# Nanobody mutations against a DUF6916 family protein from Undibacterium

Target sequence: MLTMTLPTHPIFLTCINHIFQVQAAANNPIALKLTSVSELRESPASSPTHPIAHFSLIFESDQQEALPQQIYRFDNPTTGLFDMFIVPIGPDPVSRQMRYQAIFN

Starting nanobody, numbered sequentially along the chain: EVQLVESGGGLVQTGDSLRLSCAASGSTSPFPLMAWFRQAPGKQRELVARVDLDGDTNYADFAKVRFTISRDTAKQTVYLQMSSLRPEDTAVYYCAVILRGRLYWGQGTQVTVSS

This is the structural model for those sequences.
Amino acid sequence: MLTMTLPTHPIFLTCINHIFQVQAAANNPIALKLTSVSELRESPASSPTHPIAHFSLIFESDQQEALPQQIYRFDNPTTGLFDMFIVPIGPDPVSRQMRYQAIFN
Amino acid sequence: EVQLVESGGGLVQTGDSLRLSCAASGSTSPFPLMAWFRQAPGKQRELVARVDLDGDTNYADFAKVRFTISRDTAKQTVYLQMSSLRPEDTAVYYCAVILRGRLYWGQGTQVTVSS
Repeated sequence: MLTMTLPTHPIFLTCINHIFQVQAAANNPIALKLTSVSELRESPASSPTHPIAHFSLIFESDQQEALPQQIYRFDNPTTGLFDMFIVPIGPDPVSRQMRYQAIFN
Repeated sequence: EVQLVESGGGLVQTGDSLRLSCAASGSTSPFPLMAWFRQAPGKQRELVARVDLDGDTNYADFAKVRFTISRDTAKQTVYLQMSSLRPEDTAVYYCAVILRGRLYWGQGTQVTVSS
């Protein structure tokens, strides 16, 4: 358990277009492609002693079935294993692929 | 101990080309990913380009047309060929590598593009 840390914003920046294998329960892993990493933004509640950084990620899947919003285990050779909450946000209007969003606060 | 040494920065004029190099050491295995970032005064450090071990690349929008990333895996070296440089490209350029999920930074090399 204790050894998995979330990747940092610059690591995610290097992973745009990488495939992440996403384990949903005991099923076969589902491939999600990281397509977008937003800019790192400082929260209005942030201070020099309590910095709060916000950014978001967008993933796309070629599978039609939407994953329900929950925490999933992600695996990628660059980042290693980590757990992350994602929310389906509907298919992309051009590619028609299902999109998922993760938000870091 | 992973160490990164950037070189090739300098003062150039608008429209010039410049090639940055970064030699990486401290691992006997090839790095899975090598990248260039840049940071202009008052701005966040931003990705310019990355190259994976299999040669797959990705570029920031501002870099797609004018910059080319490449690597020499045998030399553990990553390059950034910059062409058609503009004043907004002025920044400190940082080499970065990833090894076992950890990101390592070089000290940076200054690129200044005058009009």

All structures and binding effects here were computed, and none were measured.

## L33F and R50Y

With L33F and R50Y applied, predicted binding was greatly reduced. In the starting binder, Leu33 of CDR1 rested against the target's helical Thr14, while Arg50 of CDR2 hydrogen-bonded to the backbone of target Thr14 and Ile16. The variant could not be placed reliably. Tyrosine lacks arginine's flexible reach and multiple donors, which may have mattered, but either mutation could have been responsible.

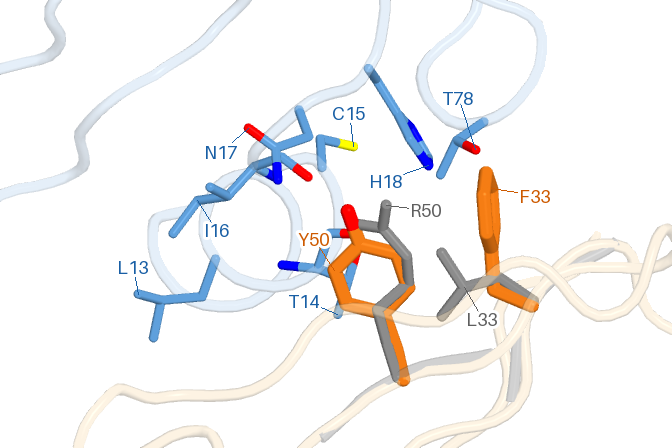
R50Y and L33F overlaid on the earlier pose near target Thr14 and Ile16, with old side chains gray, new ones orange and target residues blue. In every panel, a dashed line is a polar contact in that particular model; the description keeps to bonds found in a majority of the models.

## L33E and R50Y

The binder bearing L33E and R50Y was predicted to fall far behind the working design, still the starting sequence. Again no dependable binding geometry emerged. Glutamate put a charge where leucine had covered target Thr14, though the shared loss of Arg50 could have explained both results.

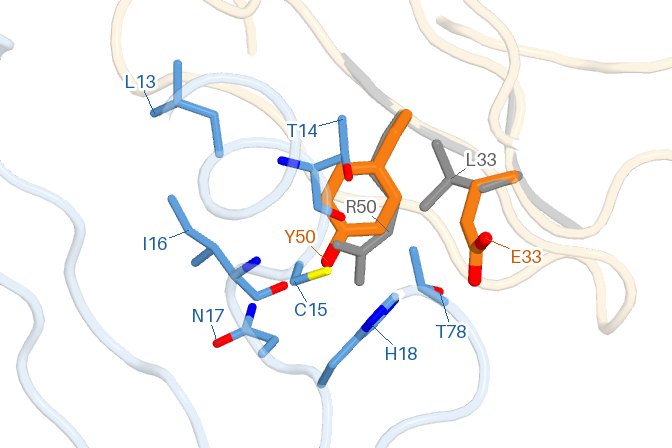
R50Y and L33E laid onto the earlier pose, with target residues Leu13 through His18 and Thr78.

## G101Y

After G101Y, the binder showed a large loss in computed affinity. Gly101 in CDR3 had only grazed the target's Ile11, Thr78 and Thr79, and the tyrosine version had no trustworthy placement. Those faint contacts did not explain the drop, although this particular side chain may have fitted poorly.

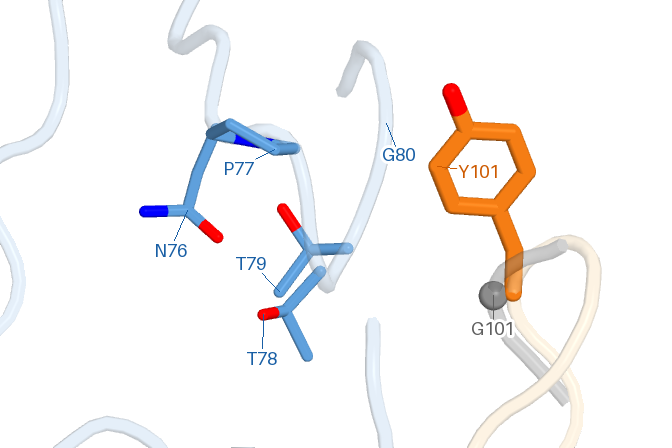
G101Y superimposed on the earlier pose beside target Asn76 through Gly80.

## I98V and G101I

The variant with I98V and G101I was one to drop, with much weaker binding expected. The binder's Ile98, also in CDR3, had bridged Ile11 and Thr14 on the target helix and Thr78 in a target loop. Valine shortened that bridge, while isoleucine put a branched side chain in place of flexible Gly101. The resulting complex was too uncertain to separate the effects.

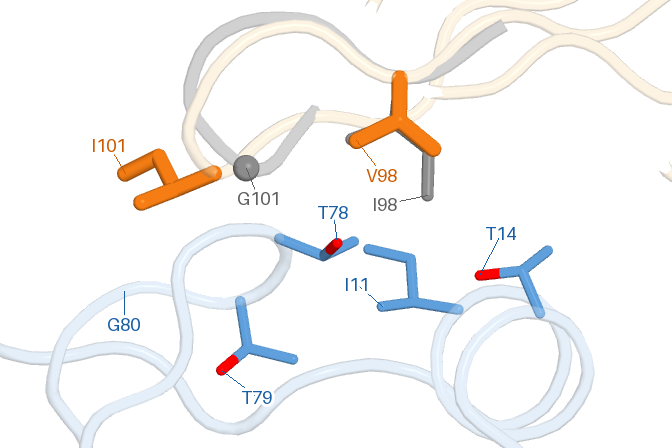
I98V and G101I with target Ile11, Thr14, Thr78, Thr79 and Gly80.

## I98N

The short version for I98N: likely far worse binding. The binder no longer settled convincingly on the target. Asparagine is close to isoleucine in size but polar, so I would infer that the patch formed by target Ile11, Thr14 and Thr78 preferred a hydrocarbon partner. Threonine's methyl group can make such a surface greasier than it first appears.

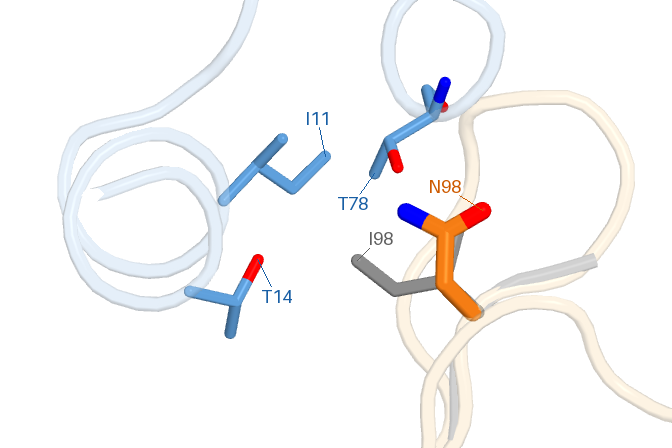
I98N overlaid on the earlier pose among target Ile11, Thr14 and Thr78.

## N58F

With N58F applied, binding was predicted to strengthen. Asn58 in CDR2 had only brushed the target's Ile16 and Asn17, whereas phenylalanine lay firmly against Ile16. Covering that hydrophobic loop residue with a ring plausibly supplied the gain. Elsewhere, binder Arg50 gained packing against target Thr14, and binder Phe37 lost its contact with target Leu13. This became the working design.

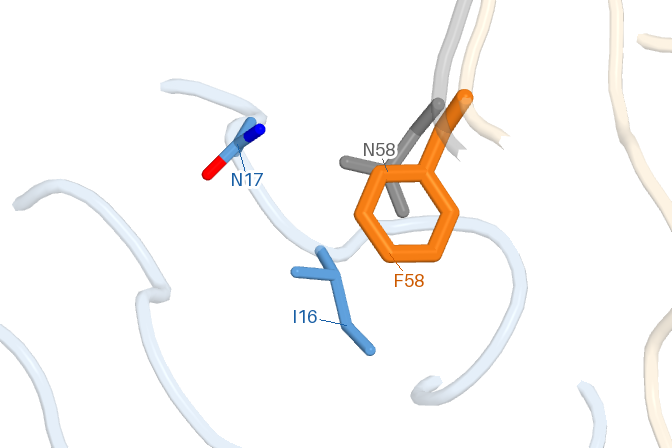
N58F next to target Ile16 and Asn17.

## A35Y

The binder bearing A35Y badly underperformed the working design in the prediction. Ala35 in CDR1 had just reached the target's Thr14, and with tyrosine there the binding arrangement was unresolved. Binder Leu33, Phe37 and Arg50 already surrounded that threonine, so there was probably little space for a large ring.

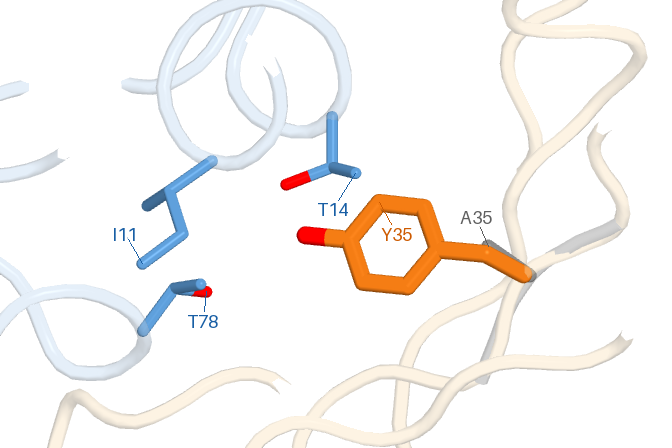
A35Y laid onto the earlier pose near target Ile11, Thr14 and Thr78.

## R50L

After R50L, modelled affinity fell sharply. The binder's Arg50 had both leaned on target Thr14 and hydrogen-bonded to the backbone of Thr14 and Ile16, while the leucine variant gave no credible complex. A leucine side chain cannot donate hydrogen bonds. Together with the R50Y pairs, this suggested that the exposed target backbone needed a long donor.

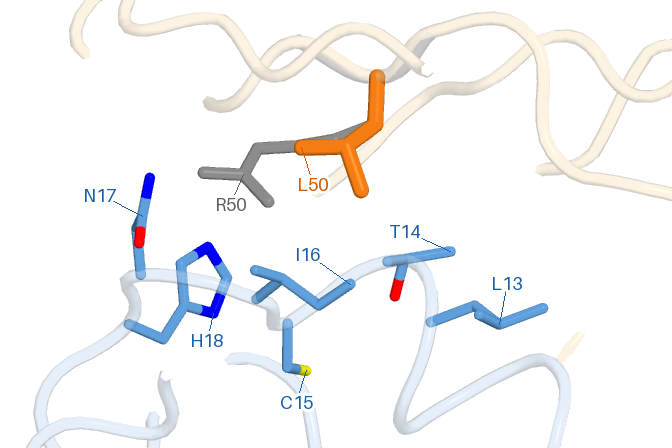
R50L superimposed on the earlier pose alongside target Leu13 through His18.

## L103F

The L103F variant was a discard, predicted to bind much more weakly. Leu103 in CDR3 had nestled against Pro10 and Ile11 of the target helix, and phenylalanine left the binder's position uncertain. Both residues are hydrophobic, so the likelier problem was shape: a broad, flat ring replaced a compact, branched chain.

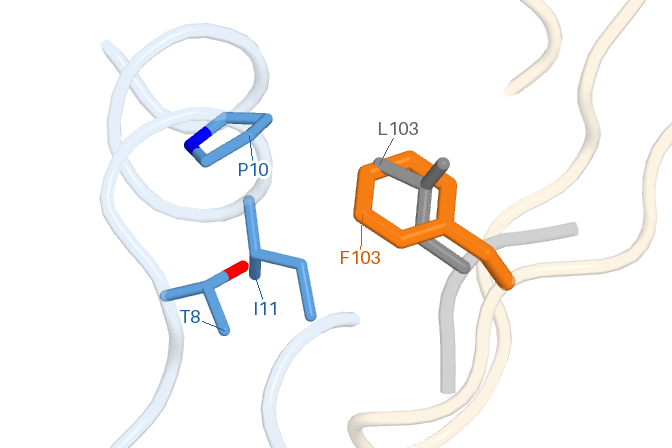
L103F near target Thr8, Pro10 and Ile11.

## L33P

In short, L33P likely made binding far worse. The binder's Leu33 had covered target Thr14, and no reliable docking was found with proline. Proline has less reach, restricts the backbone and removes its amide hydrogen, so either lost packing or a distorted CDR1 could have been the cause.

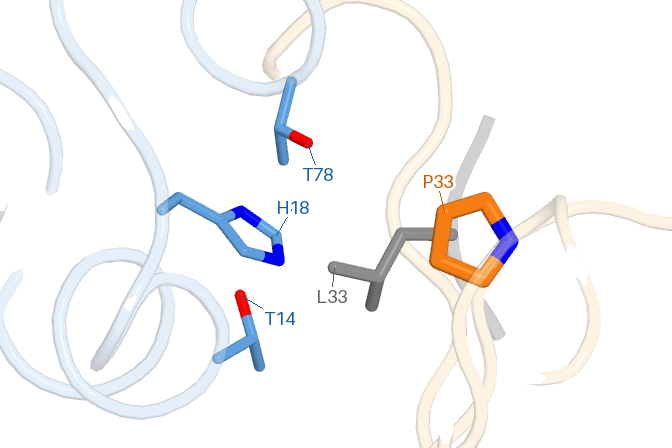
L33P with target Thr14, His18 and Thr78.

## L33N and L103W

With L33N and L103W applied, binding was presumably much reduced. Both binder leucines had touched the target helix, Leu33 at Thr14 and Leu103 at Pro10 and Ile11. One turned polar and the other became much bulkier, and the new contacts could not be established. The result agreed with L103F without isolating either mutation.

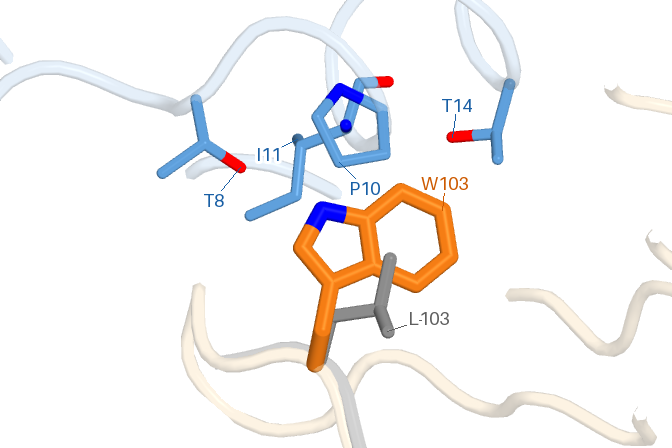
L103W overlaid on the earlier pose near target Thr8, Pro10, Ile11 and Thr14.

## A35Y and F58Y

The binder bearing A35Y and F58Y was expected to trail the working design by a wide margin. Binder Ala35 had skimmed target Thr14, and Phe58 had covered target Ile16, but the variant had no well-defined bound position. Since A35Y alone had already caused a large predicted loss, this said little about adding a hydroxyl to the ring at 58.

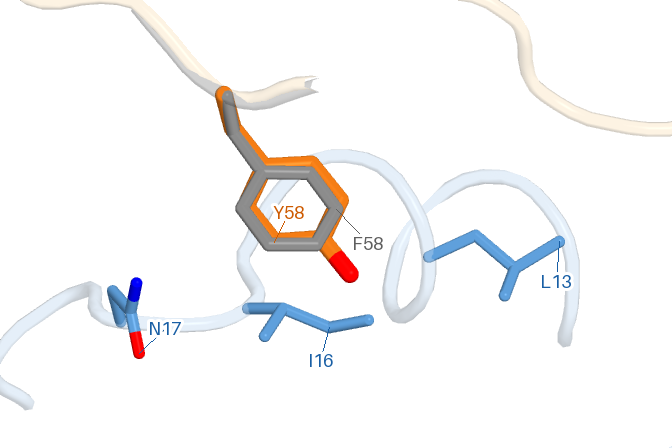
F58Y laid onto the earlier pose beside target Leu13, Ile16 and Asn17.

## R102Q and L103I

After R102Q and L103I, the binder showed a gain in predicted affinity. Arg102 in CDR3 had made no consistent target contact, while glutamine lightly touched target Ile11. Binder Ile103 kept leucine's contacts with target Pro10 and Ile11, and binder Phe58 now also met target Asn17.

Isoleucine preserved the size and hydrophobicity of leucine while moving the branch closer to the backbone. That may have improved the fit, or removing the neighboring charge may have helped. Neither was tested alone, and both were carried into the working design.

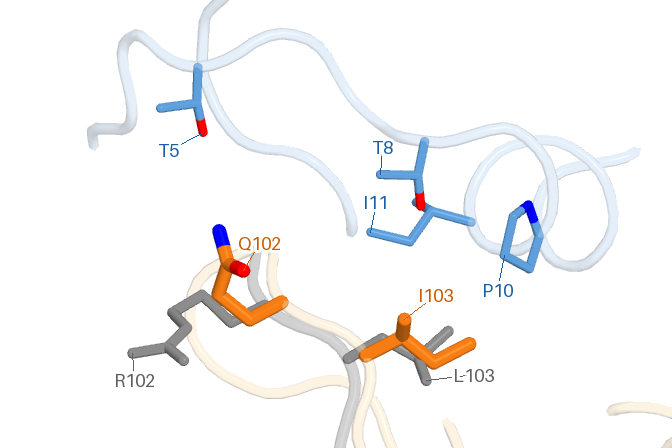
L103I and R102Q with target Thr5, Thr8, Pro10 and Ile11.

## I103V

The I103V variant was set aside, with far weaker binding predicted. Valine still reached target Ile11 but lost Pro10. Across the interface, binder Arg50 gained packing and a hydrogen bond with target His18, while binder Asp52 lost its own bond to that histidine.

Removing a single carbon apparently left the side chain too short. Taken with the aromatic variants, this pointed to a narrow size window at 103, around leucine and isoleucine.

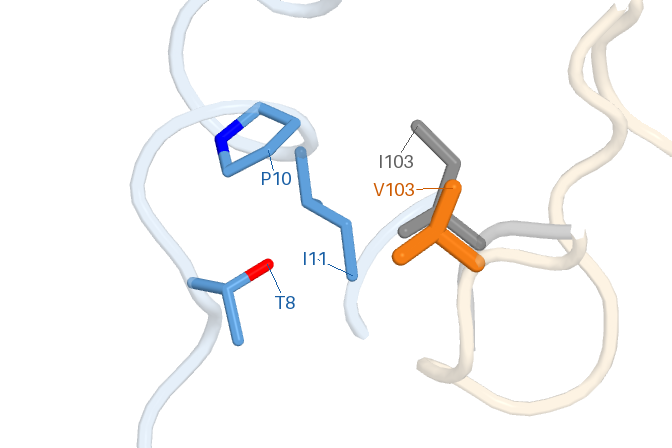
I103V near target Thr8, Pro10 and Ile11.

## I98R

The short version for I98R: binding likely suffered severely. The binder's Ile98 had sat among target Ile11, Thr14 and Thr78, and arginine produced no believable arrangement. A long, charged side chain was probably hard to accommodate on that uncharged patch. As with I98N, the position seemed to prefer something nonpolar.

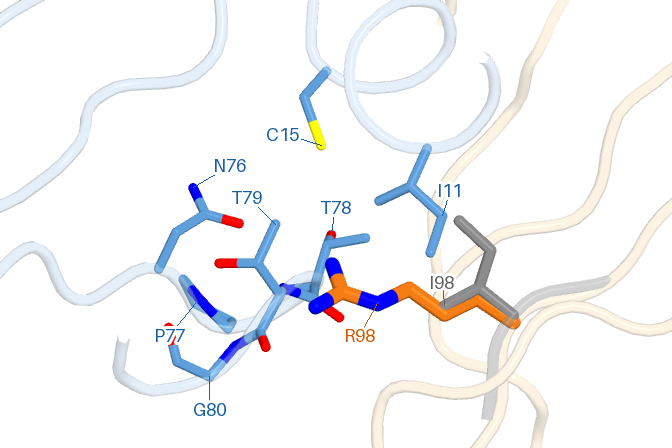
I98R superimposed on the earlier pose with target Ile11, Cys15 and Asn76 through Gly80.

## D52E and F58Q

With D52E and F58Q applied, computed binding dropped steeply. In CDR2, Glu52 retained aspartate's hydrogen bond to target His18 and added packing against it. Binder Gln58 still touched target Ile16 but lost phenylalanine's contact with Asn17.

A polar amide probably covered Ile16 less effectively than a ring, which would fit the N58F result. The longer acid may also have been strained despite its added contact, so the cause remained open.

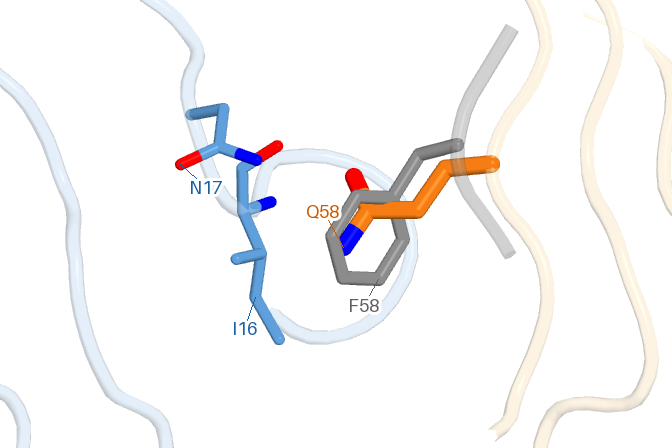
F58Q beside target Ile16 and Asn17.

## G101H

The binder bearing G101H was predicted to outperform the working design. Where glycine had made only glancing contacts, histidine hydrogen-bonded to the backbone of target Pro77, Thr78 and Gly80 and lay against Thr78, Thr79 and Gly80. The gain came even though binder Arg50 lost its packing on target Thr14 and binder Ile98 lost target Ile11 and Thr14.

Position 101 evidently had room for a side chain. The compact imidazole, able to donate and accept hydrogen bonds, probably matched this loop and strand in a way that the longer tyrosine and nonpolar isoleucine could not, although isoleucine was only tried with I98V. G101H was kept.

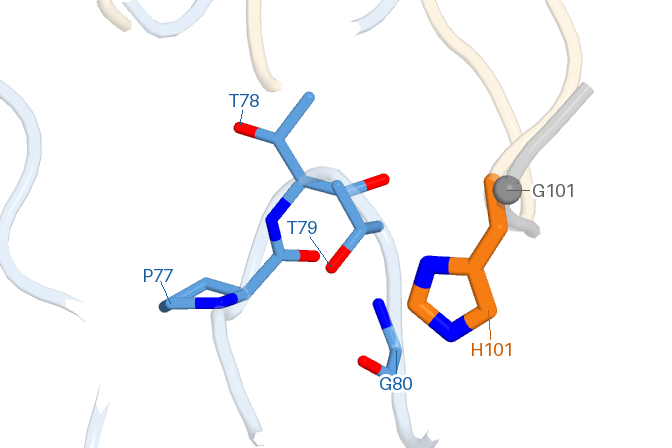
G101H with target Pro77, Thr78, Thr79 and Gly80.

## The resulting design and what the target favored

The best design combined N58F, G101H, R102Q and L103I. It was predicted to bind far better than the starting nanobody, with a confidently modelled interface.

Final sequence: EVQLVESGGGLVQTGDSLRLSCAASGSTSPFPLMAWFRQAPGKQRELVARVDLDGDTFYADFAKVRFTISRDTAKQTVYLQMSSLRPEDTAVYYCAVILRHQIYWGQGTQVTVSS

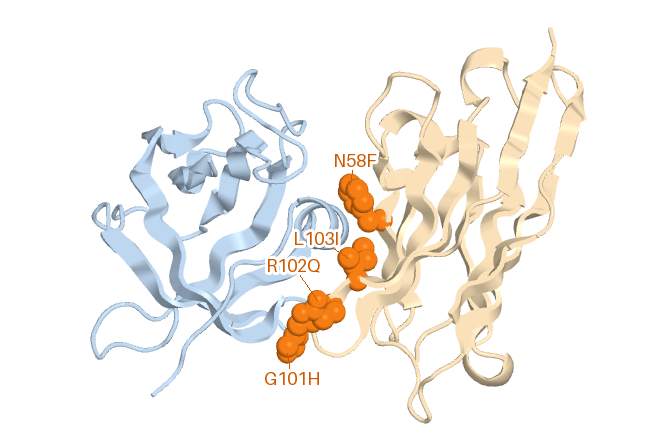
The whole final complex, with the target pale blue, the binder pale orange and side chains that differ from the start as orange spheres.

The predictions favored closely fitted hydrophobic side chains along the target helix. Binder Ile103 covered target Pro10 and Ile11, and binder Leu33 covered Thr14, with small Ala35 nearby. From the framework, Phe37 met target Pro10, Leu13 and Thr14, Leu47 met Leu13, Trp105 met Pro10, and Gln44 hydrogen-bonded to the backbone of target Leu40. These framework positions were never varied, so their preferences remained untested.

Beyond the helix, the predictions favored hydrogen bonds to exposed target backbone, from binder Arg50 at Thr14 and Ile16 and from binder His101 at Pro77, Thr78 and Gly80. They also favored phenylalanine at 58 over target Ile16 and Asn17, and nonpolar Ile98 against target Thr78. Binder Asp52 supplied a hydrogen bond to target His18, and Gln102 was supported only in combination with Ile103.

The mutations to avoid, by these predictions, were those that removed Arg50, made 98 polar or charged, put proline at 33 or tyrosine at 35 or 101, or replaced 103 with an aromatic ring or the shorter valine.